Substitutions in a helical minibinder against a bacterial DUF3168 protein

The target, a bacterial DUF3168 domain-containing protein: MSWSADLVAVRGFVVDAIQVVWPGIVVAVDTPEGDFGVPFARVVTKDLEFEPDSVLVDRLKVSFEIMVRRSVASGVVSEALLADATALRSELLASGNPAGVAELPMVRRVWIEQGSAGDGEFDLKMEFLCELCAERGSRWRV

The starting binder, 82 residues long: MTKEYVKGFIEALADFLKFMDELKEEFRQLLAKYRKKGDKKGVKEIKKSLREHNQDYSSNNRFFFKFRAELEEMEEEEEKEQ

Predicted starting complex, target first:
Amino acid sequence: MSWSADLVAVRGFVVDAIQVVWPGIVVAVDTPEGDFGVPFARVVTKDLEFEPDSVLVDRLKVSFEIMVRRSVASGVVSEALLADATALRSELLASGNPAGVAELPMVRRVWIEQGSAGDGEFDLKMEFLCELCAERGSRWRV
Amino acid sequence: MTKEYVKGFIEALADFLKFMDELKEEFRQLLAKYRKKGDKKGVKEIKKSLREHNQDYSSNNRFFFKFRAELEEMEEEEEKEQ
């Protein structure tokens, strides 16, 4: 099955998009909750949904939850968060074919949460959705 | 939680709610596009995204008013200490 390689490639695309917006930021990938300091990002592979599409093609719908936590000083928070949200969404949607293997990219949710450490921290969150497909039969080789 | 943090968070939420309104309009435009093409799968997906978007907007709007109320309480306490 080649979906594991394609999933890894798309996840790499998501990490790369984060690194374009915040060069050098620590990105935790599919790891338990932890304190990585500020700033940091987290990418969690959330839903894997198998969709038969035709007798010849299957689709795997995958979503990623992205969190980016920053320490911001009062008076600059709103401009930084909006610019960050706009830039990250633009990078995620820059290709109609993320990593050359995914289709139908969409940023399904964008929202802000208060950071867990409290004072001066905000979490920008997004859900990124896309689909992987391959011809039926070719998915069973491992 | 400091007054400066609460002020910053209120400003961030106000601007982000405006951004979310712009994103909603993009979803509406995609919905119209998929309806014109007869793309039933696309229509279904965009309708789901609009529902989730409206829920997120409502949640962030409640945060906005919650923190405005907290700021007003902090300012009232400061006036009493004078």

The site on the target combined a helical stretch (V77 to R89) with neighbouring strands, chiefly M106 to Q114, F122 and L124. Binder helix 1 laid F9, A12, F16, F19 and L23 along its hydrophobic surface, while helix 2 met target E51, K61, R108 and R109 with charged side chains. All structures and effects described here were computed, and none was measured by experiment. Each mutant was compared with the reference, the best design up to that point.

1. With E26P+E52R, the binder was predicted to underperform the reference, here the starting design. No reliable pose emerged. Binder E26 and E52 had formed salt bridges with target R89 and R108. Proline removes the first charge and strains a helix, while arginine reverses the second, so either could have been responsible.

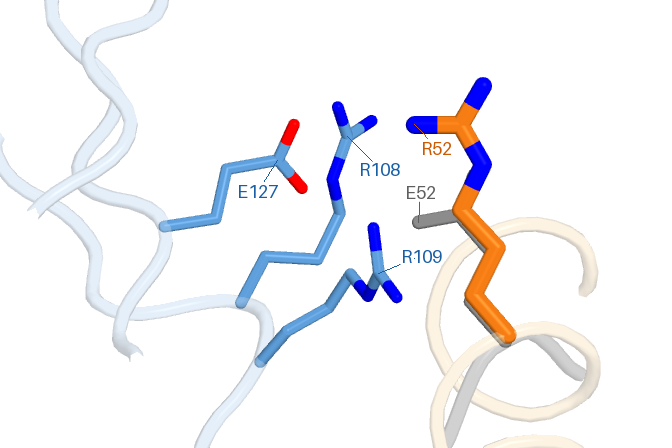
E52R near target R108, R109 and E127, with the old side chain gray, the new one orange and target residues blue. Throughout, dashed lines are the polar contacts of just the one model drawn; the description keeps to bonds found in a majority of the models.

2. F27N came out worse than the reference in predicted binding. Binder F27 had only grazed target V107 and R108, yet the mutant could not be placed with confidence. So light a contact hardly explains this; the ring may also have supported the binder's own fold.

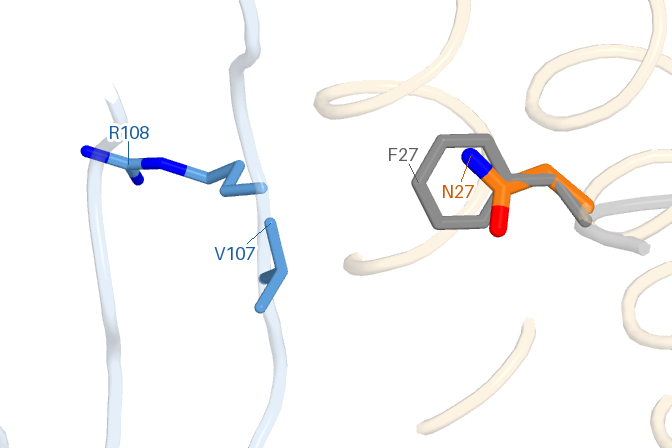
F27N beside target V107 and R108.

3. Giving the binder E26Y+D56S brought a large predicted loss of binding and left the pose uncertain. Binder E26 had paired with target R89, and D56 with target R109. Neither tyrosine nor serine offers an arginine a countercharge, which probably mattered.

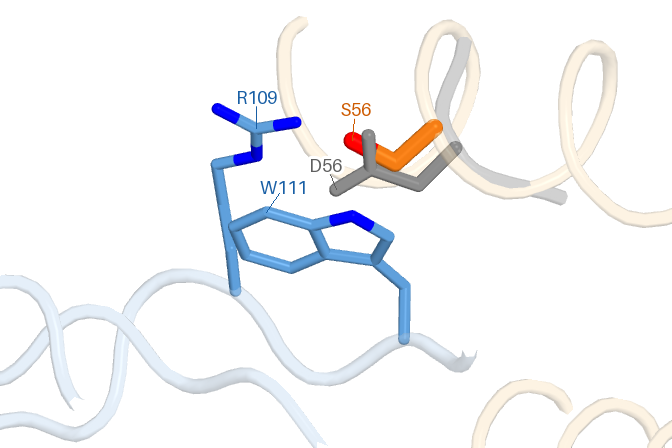
D56S with target R109 and W111.

4. With F9L+F19L, the complex was expected to form far less readily. Binder F9 had packed against target I112, Q114 and F122, and F19 against target L82, A85 and V110. Leucine kept both positions hydrophobic, but no dependable pose remained, suggesting that shape mattered at one or both.

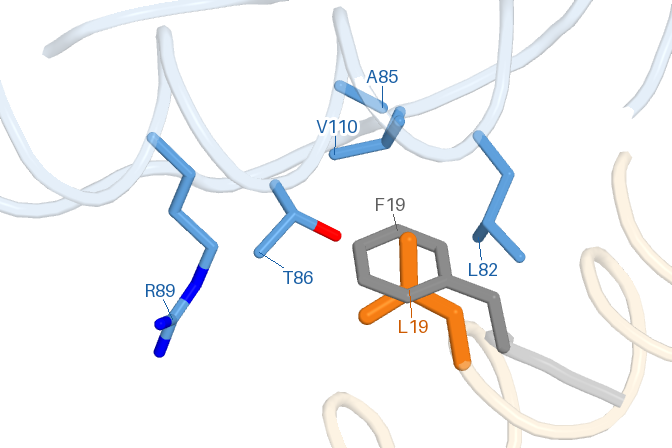
F19L among target L82, A85, T86, R89 and V110.

5. Y5E+F67A fell far short of the reference in the prediction, with no convincing pose. Binder Y5 had hydrogen-bonded to target Q114 and rested on D119 and G120, while F67 only brushed Q114. Glutamate may have been repelled by target D119, though the removal of two rings confounds that reading.

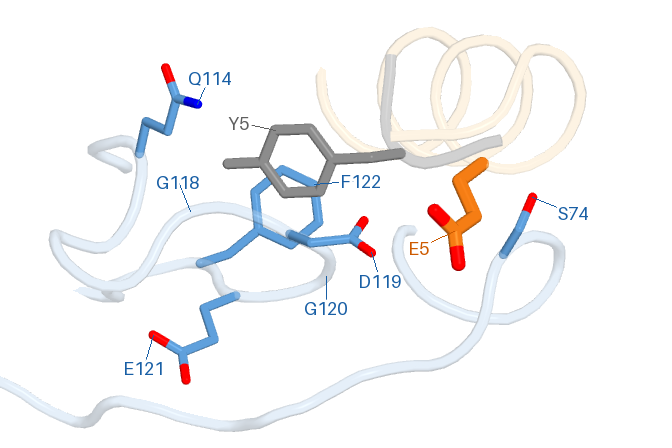
Y5E near target Q114, D119 and G120.

6. G8D scored better than the reference in predicted binding and was carried forward. Binder G8 had just reached target V77; the aspartate lightly touched target G75 and S78, and binder E70 now lay near the like-charged target D119. These contacts explain little, although aspartate often suits the exposed backbone NH groups at the start of a helix, such as the target's near S78.

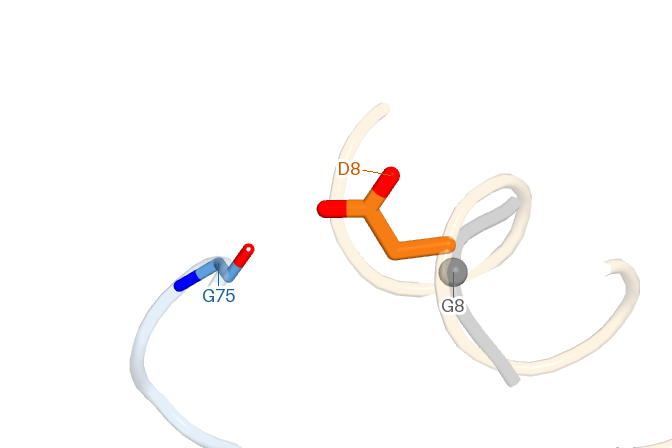
G8D next to target G75.

7. Introducing A12R+F63Y caused a large loss of predicted binding, and the pose became unreliable. Binder A12 had fitted against target V77, S78 and L81, and F63 against target I112 and Q114. A long, charged arginine probably could not fit where a methyl group had sat, though the tyrosine hydroxyl may also have contributed.

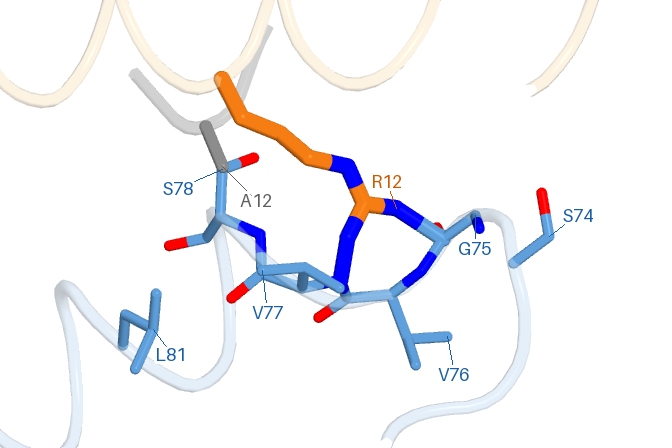
A12R against target V77, S78 and L81.

8. After F9T, the complex was expected to form about as readily as before, and the reference stayed. In the reference pose, binder F9 lay on target V72, V77 and F122; threonine kept only F122. Binder E70 also left target D119, perhaps offsetting the lost packing. The full ring appeared dispensable here.

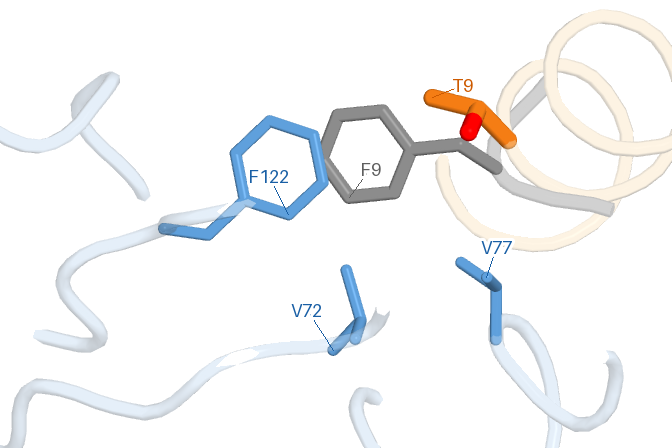
F9T with target V72, V77 and F122.

9. The D8I+E45R mutant was computed to perform far below the reference and had no trustworthy pose. Isoleucine removed the binder's aspartate near target G75 and S78, while arginine put a positive charge where binder E45 had formed a salt bridge with target K61. Both were plausible costs.

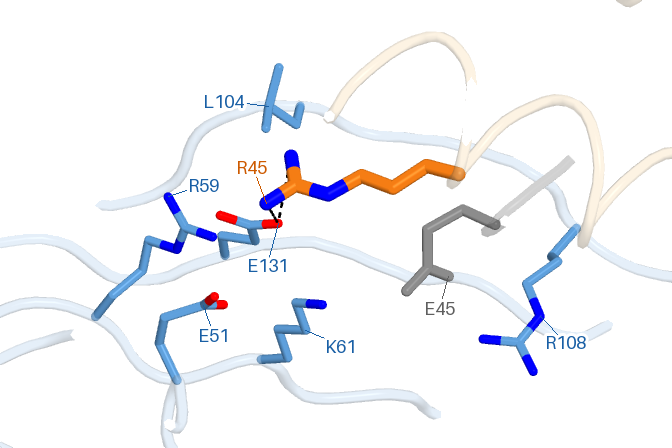
E45R near target E51, K61, R108 and E131.

10. For F19G+S59A, the prediction was much worse than for the reference, with the binder's placement unresolved. Binder F19 had covered target L82 and V110, whereas S59 had no lasting contact. Glycine, which removes the ring and loosens a helix, was the likelier cause.

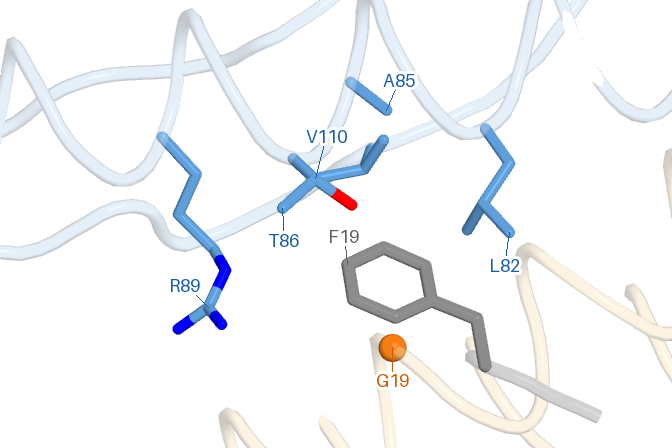
F19G opposite target L82, A85 and V110.

11. F9H produced a large drop in predicted binding, and no firm pose was found. Binder F9 had faced the nonpolar target residues V72, V77 and F122. Since threonine was tolerated, lost packing alone seems insufficient; histidine may have pushed a polar ring into space that the smaller residue left empty.

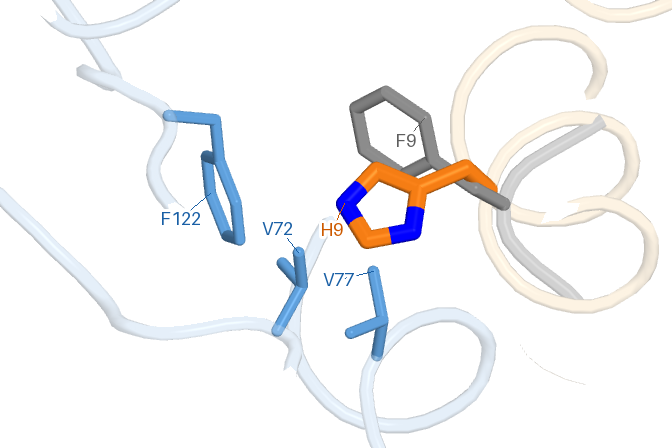
F9H facing target V72, V77 and F122.

12. With F27Y+K48E, the modelled complex formed less readily. Binder F27 had packed on target M106 and R108; tyrosine kept M106 and hydrogen-bonded to the backbone of target V107 and R108. Binder K48 had sat unfavourably near target R108, but glutamate found no steady partner. Meanwhile binder N60 stopped packing on target I112, and binder E45 approached the like-charged target E131, changes that may have outweighed the local gains.

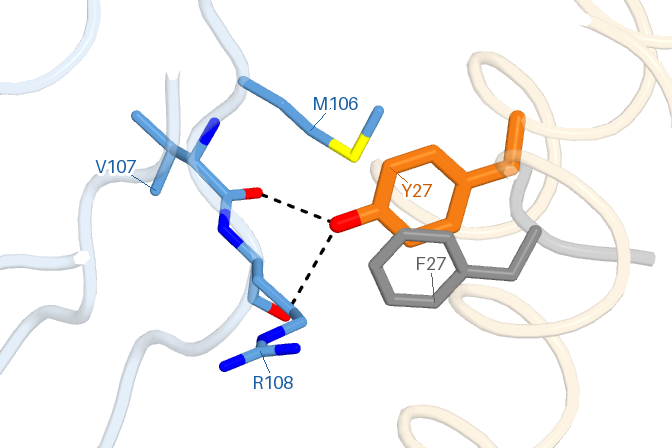
F27Y alongside target M106, V107 and R108.

13. F19V+E26L was predicted to underperform the reference by a wide margin, with no credible pose. Valine probably reached less far than binder F19 towards target L82 and V110, and leucine could not replace the salt bridge from binder E26 to target R89. Their shares could not be separated.

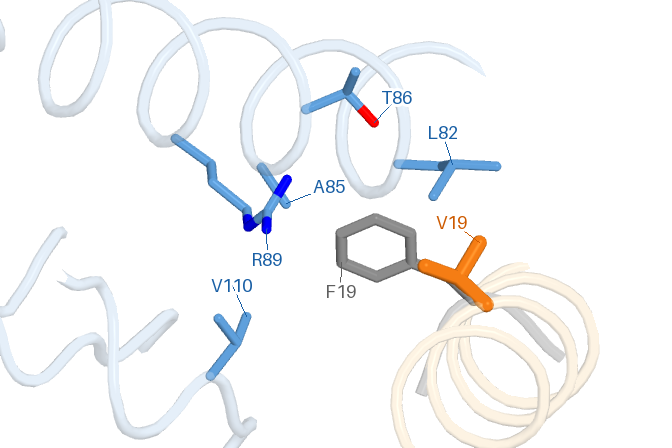
F19V near target L82, R89 and V110.

14. Y5F+F16M was much worse than the reference in computed binding, and its pose was doubtful. Binder Y5, by then resting on target V72, lost only a hydroxyl. Binder F16 had been lodged among target L81, V110, W111, I112 and L124, so exchanging its rigid ring for flexible methionine was the stronger suspect.

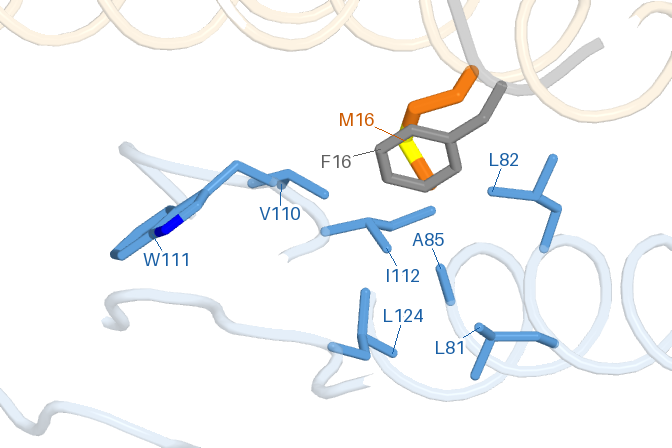
F16M among target L81, V110, W111, I112 and L124.

15. Taking on A12F+N60W cost the binder heavily in predicted binding and left it without a settled pose. Binder A12 had sat close against target V77, S78 and L81, and N60 had packed on target I112 and hydrogen-bonded to its backbone. Both large rings probably crowded the interface.

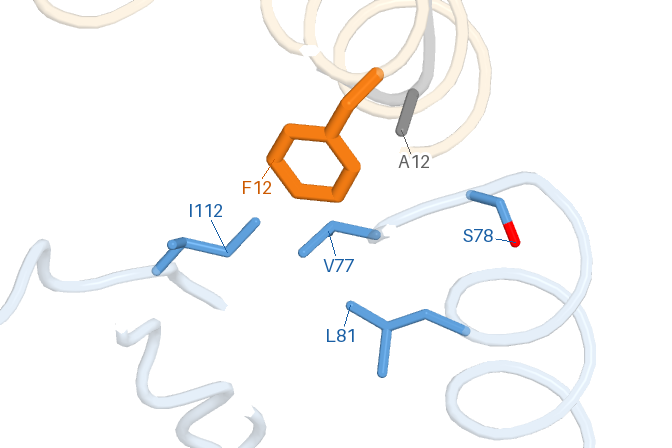
A12F against target V77, S78, L81 and I112.

16. With D15K+E52Q, the complex was expected to form more readily, and this mutant became the reference. Binder D15 had skimmed target L82; lysine lightly touched target S78, E79 and L82, bringing a positive charge near the acidic E79. Binder E52 had by then been lying on target R109, close to the like-charged E127, and glutamine kept the packing without the repulsion. Binder E70 also moved clear of target D119. Better charge matching seems likely, but neither substitution was isolated.

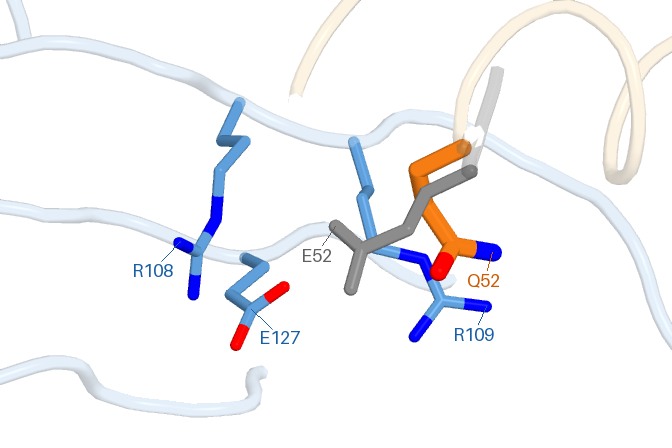
E52Q with target R108, R109 and E127.

17. F19G+F67W was calculated to do far worse than the reference and could not be positioned reliably. Binder F19 had packed on target L82, while F67 scarcely met target Q114. A larger ring at the periphery apparently could not make up for stripping the side chain from position 19, and may have added its own cost.

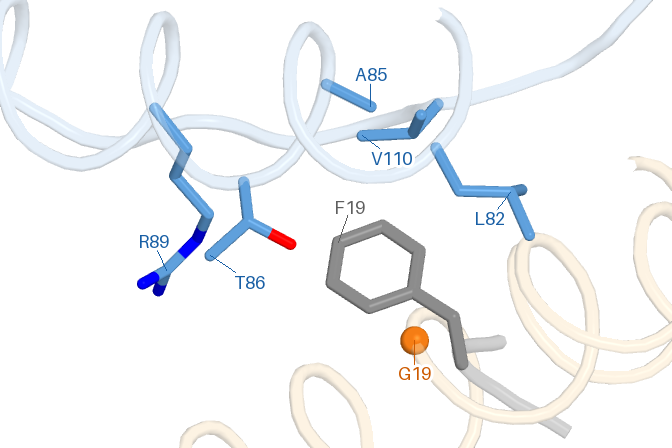
F19G across from target L82, T86 and V110.

18. I46M+F63L came out far better in predicted binding and replaced the reference. Binder M46 packed on target M106, as isoleucine had. Binder F63 had spanned target I112, E113 and Q114, whereas leucine touched only Q114. The gains lay in helix 1: binder D8 packed on target S78, K15 hydrogen-bonded to that residue's backbone, and L13 reached target I112. The smaller residue at 63 may have let helix 1 settle closer, though M46 could share the credit.

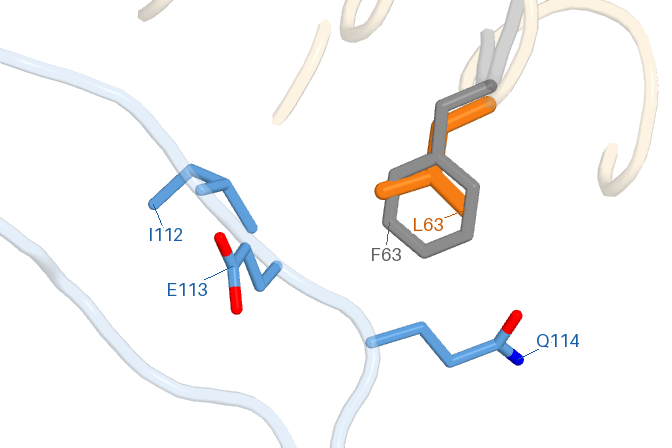
F63L beside target I112, E113 and Q114.

19. F9S+F19Q led to a large predicted loss of binding. Binder F9 had packed on target V72, V77 and F122, but serine made no stable contact; glutamine at 19 kept target L82 and lost V110. The pose shifted, and binder M1, Y5 and D8 came away from target V72, A73 and V76, respectively. Two polar replacements probably left helix 1 poorly anchored.

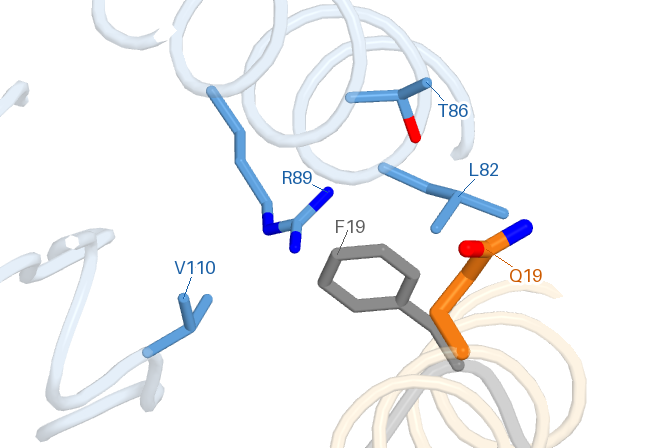
F19Q near target L82, T86, R89 and V110.

The best design overall was mutant 18, carrying G8D+D15K+I46M+E52Q+F63L. Its interface was modelled with confidence, and its predicted binding was far better than that of the starting design.

Final binder: MTKEYVKDFIEALAKFLKFMDELKEEFRQLLAKYRKKGDKKGVKEMKKSLRQHNQDYSSNNRLFFKFRAELEEMEEEEEKEQ

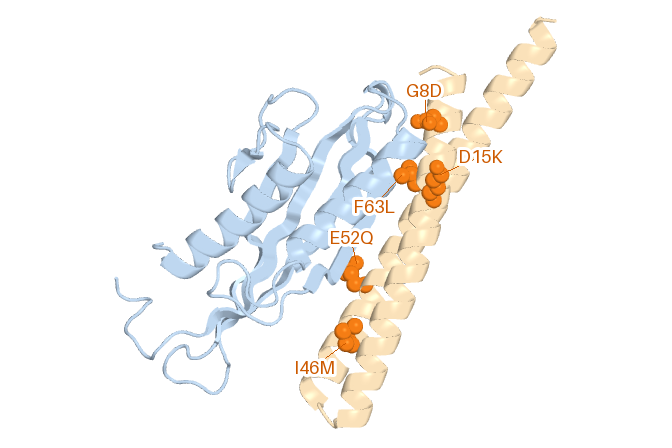
The final complex, with the target pale blue, the binder pale orange and side chains that differ from the start as orange spheres.

For this target, the predictions favoured a hydrophobic stripe on binder helix 1: F16 among target L81, V110, W111, I112 and L124, F19 on target L82 and V110, L23 on target R89 and V110, and a small A12 against target V77, S78 and L81. Every mutant altering 12, 16 or 19 fared far worse, although each carried a second substitution. Single substitutions supported phenylalanine over asparagine at 27, phenylalanine or threonine over histidine at 9, and aspartate over glycine at 8, which in the final model hydrogen-bonded to the target backbone at V77 and S78 and to the S78 side chain.

Around this stripe, the favoured designs kept binder E26, E45 and D56 opposite target R89, K61 and R109, and binder N60 on the backbone of target I112. Lysine at 15 with neutral glutamine at 52 was preferred, as was methionine at 46 with leucine at 63, each on the evidence of the pair. The predictions argued against bulk at 12 or 60, smaller or polar residues at 16 and 19, and removing or reversing the acidic partners of those basic target residues.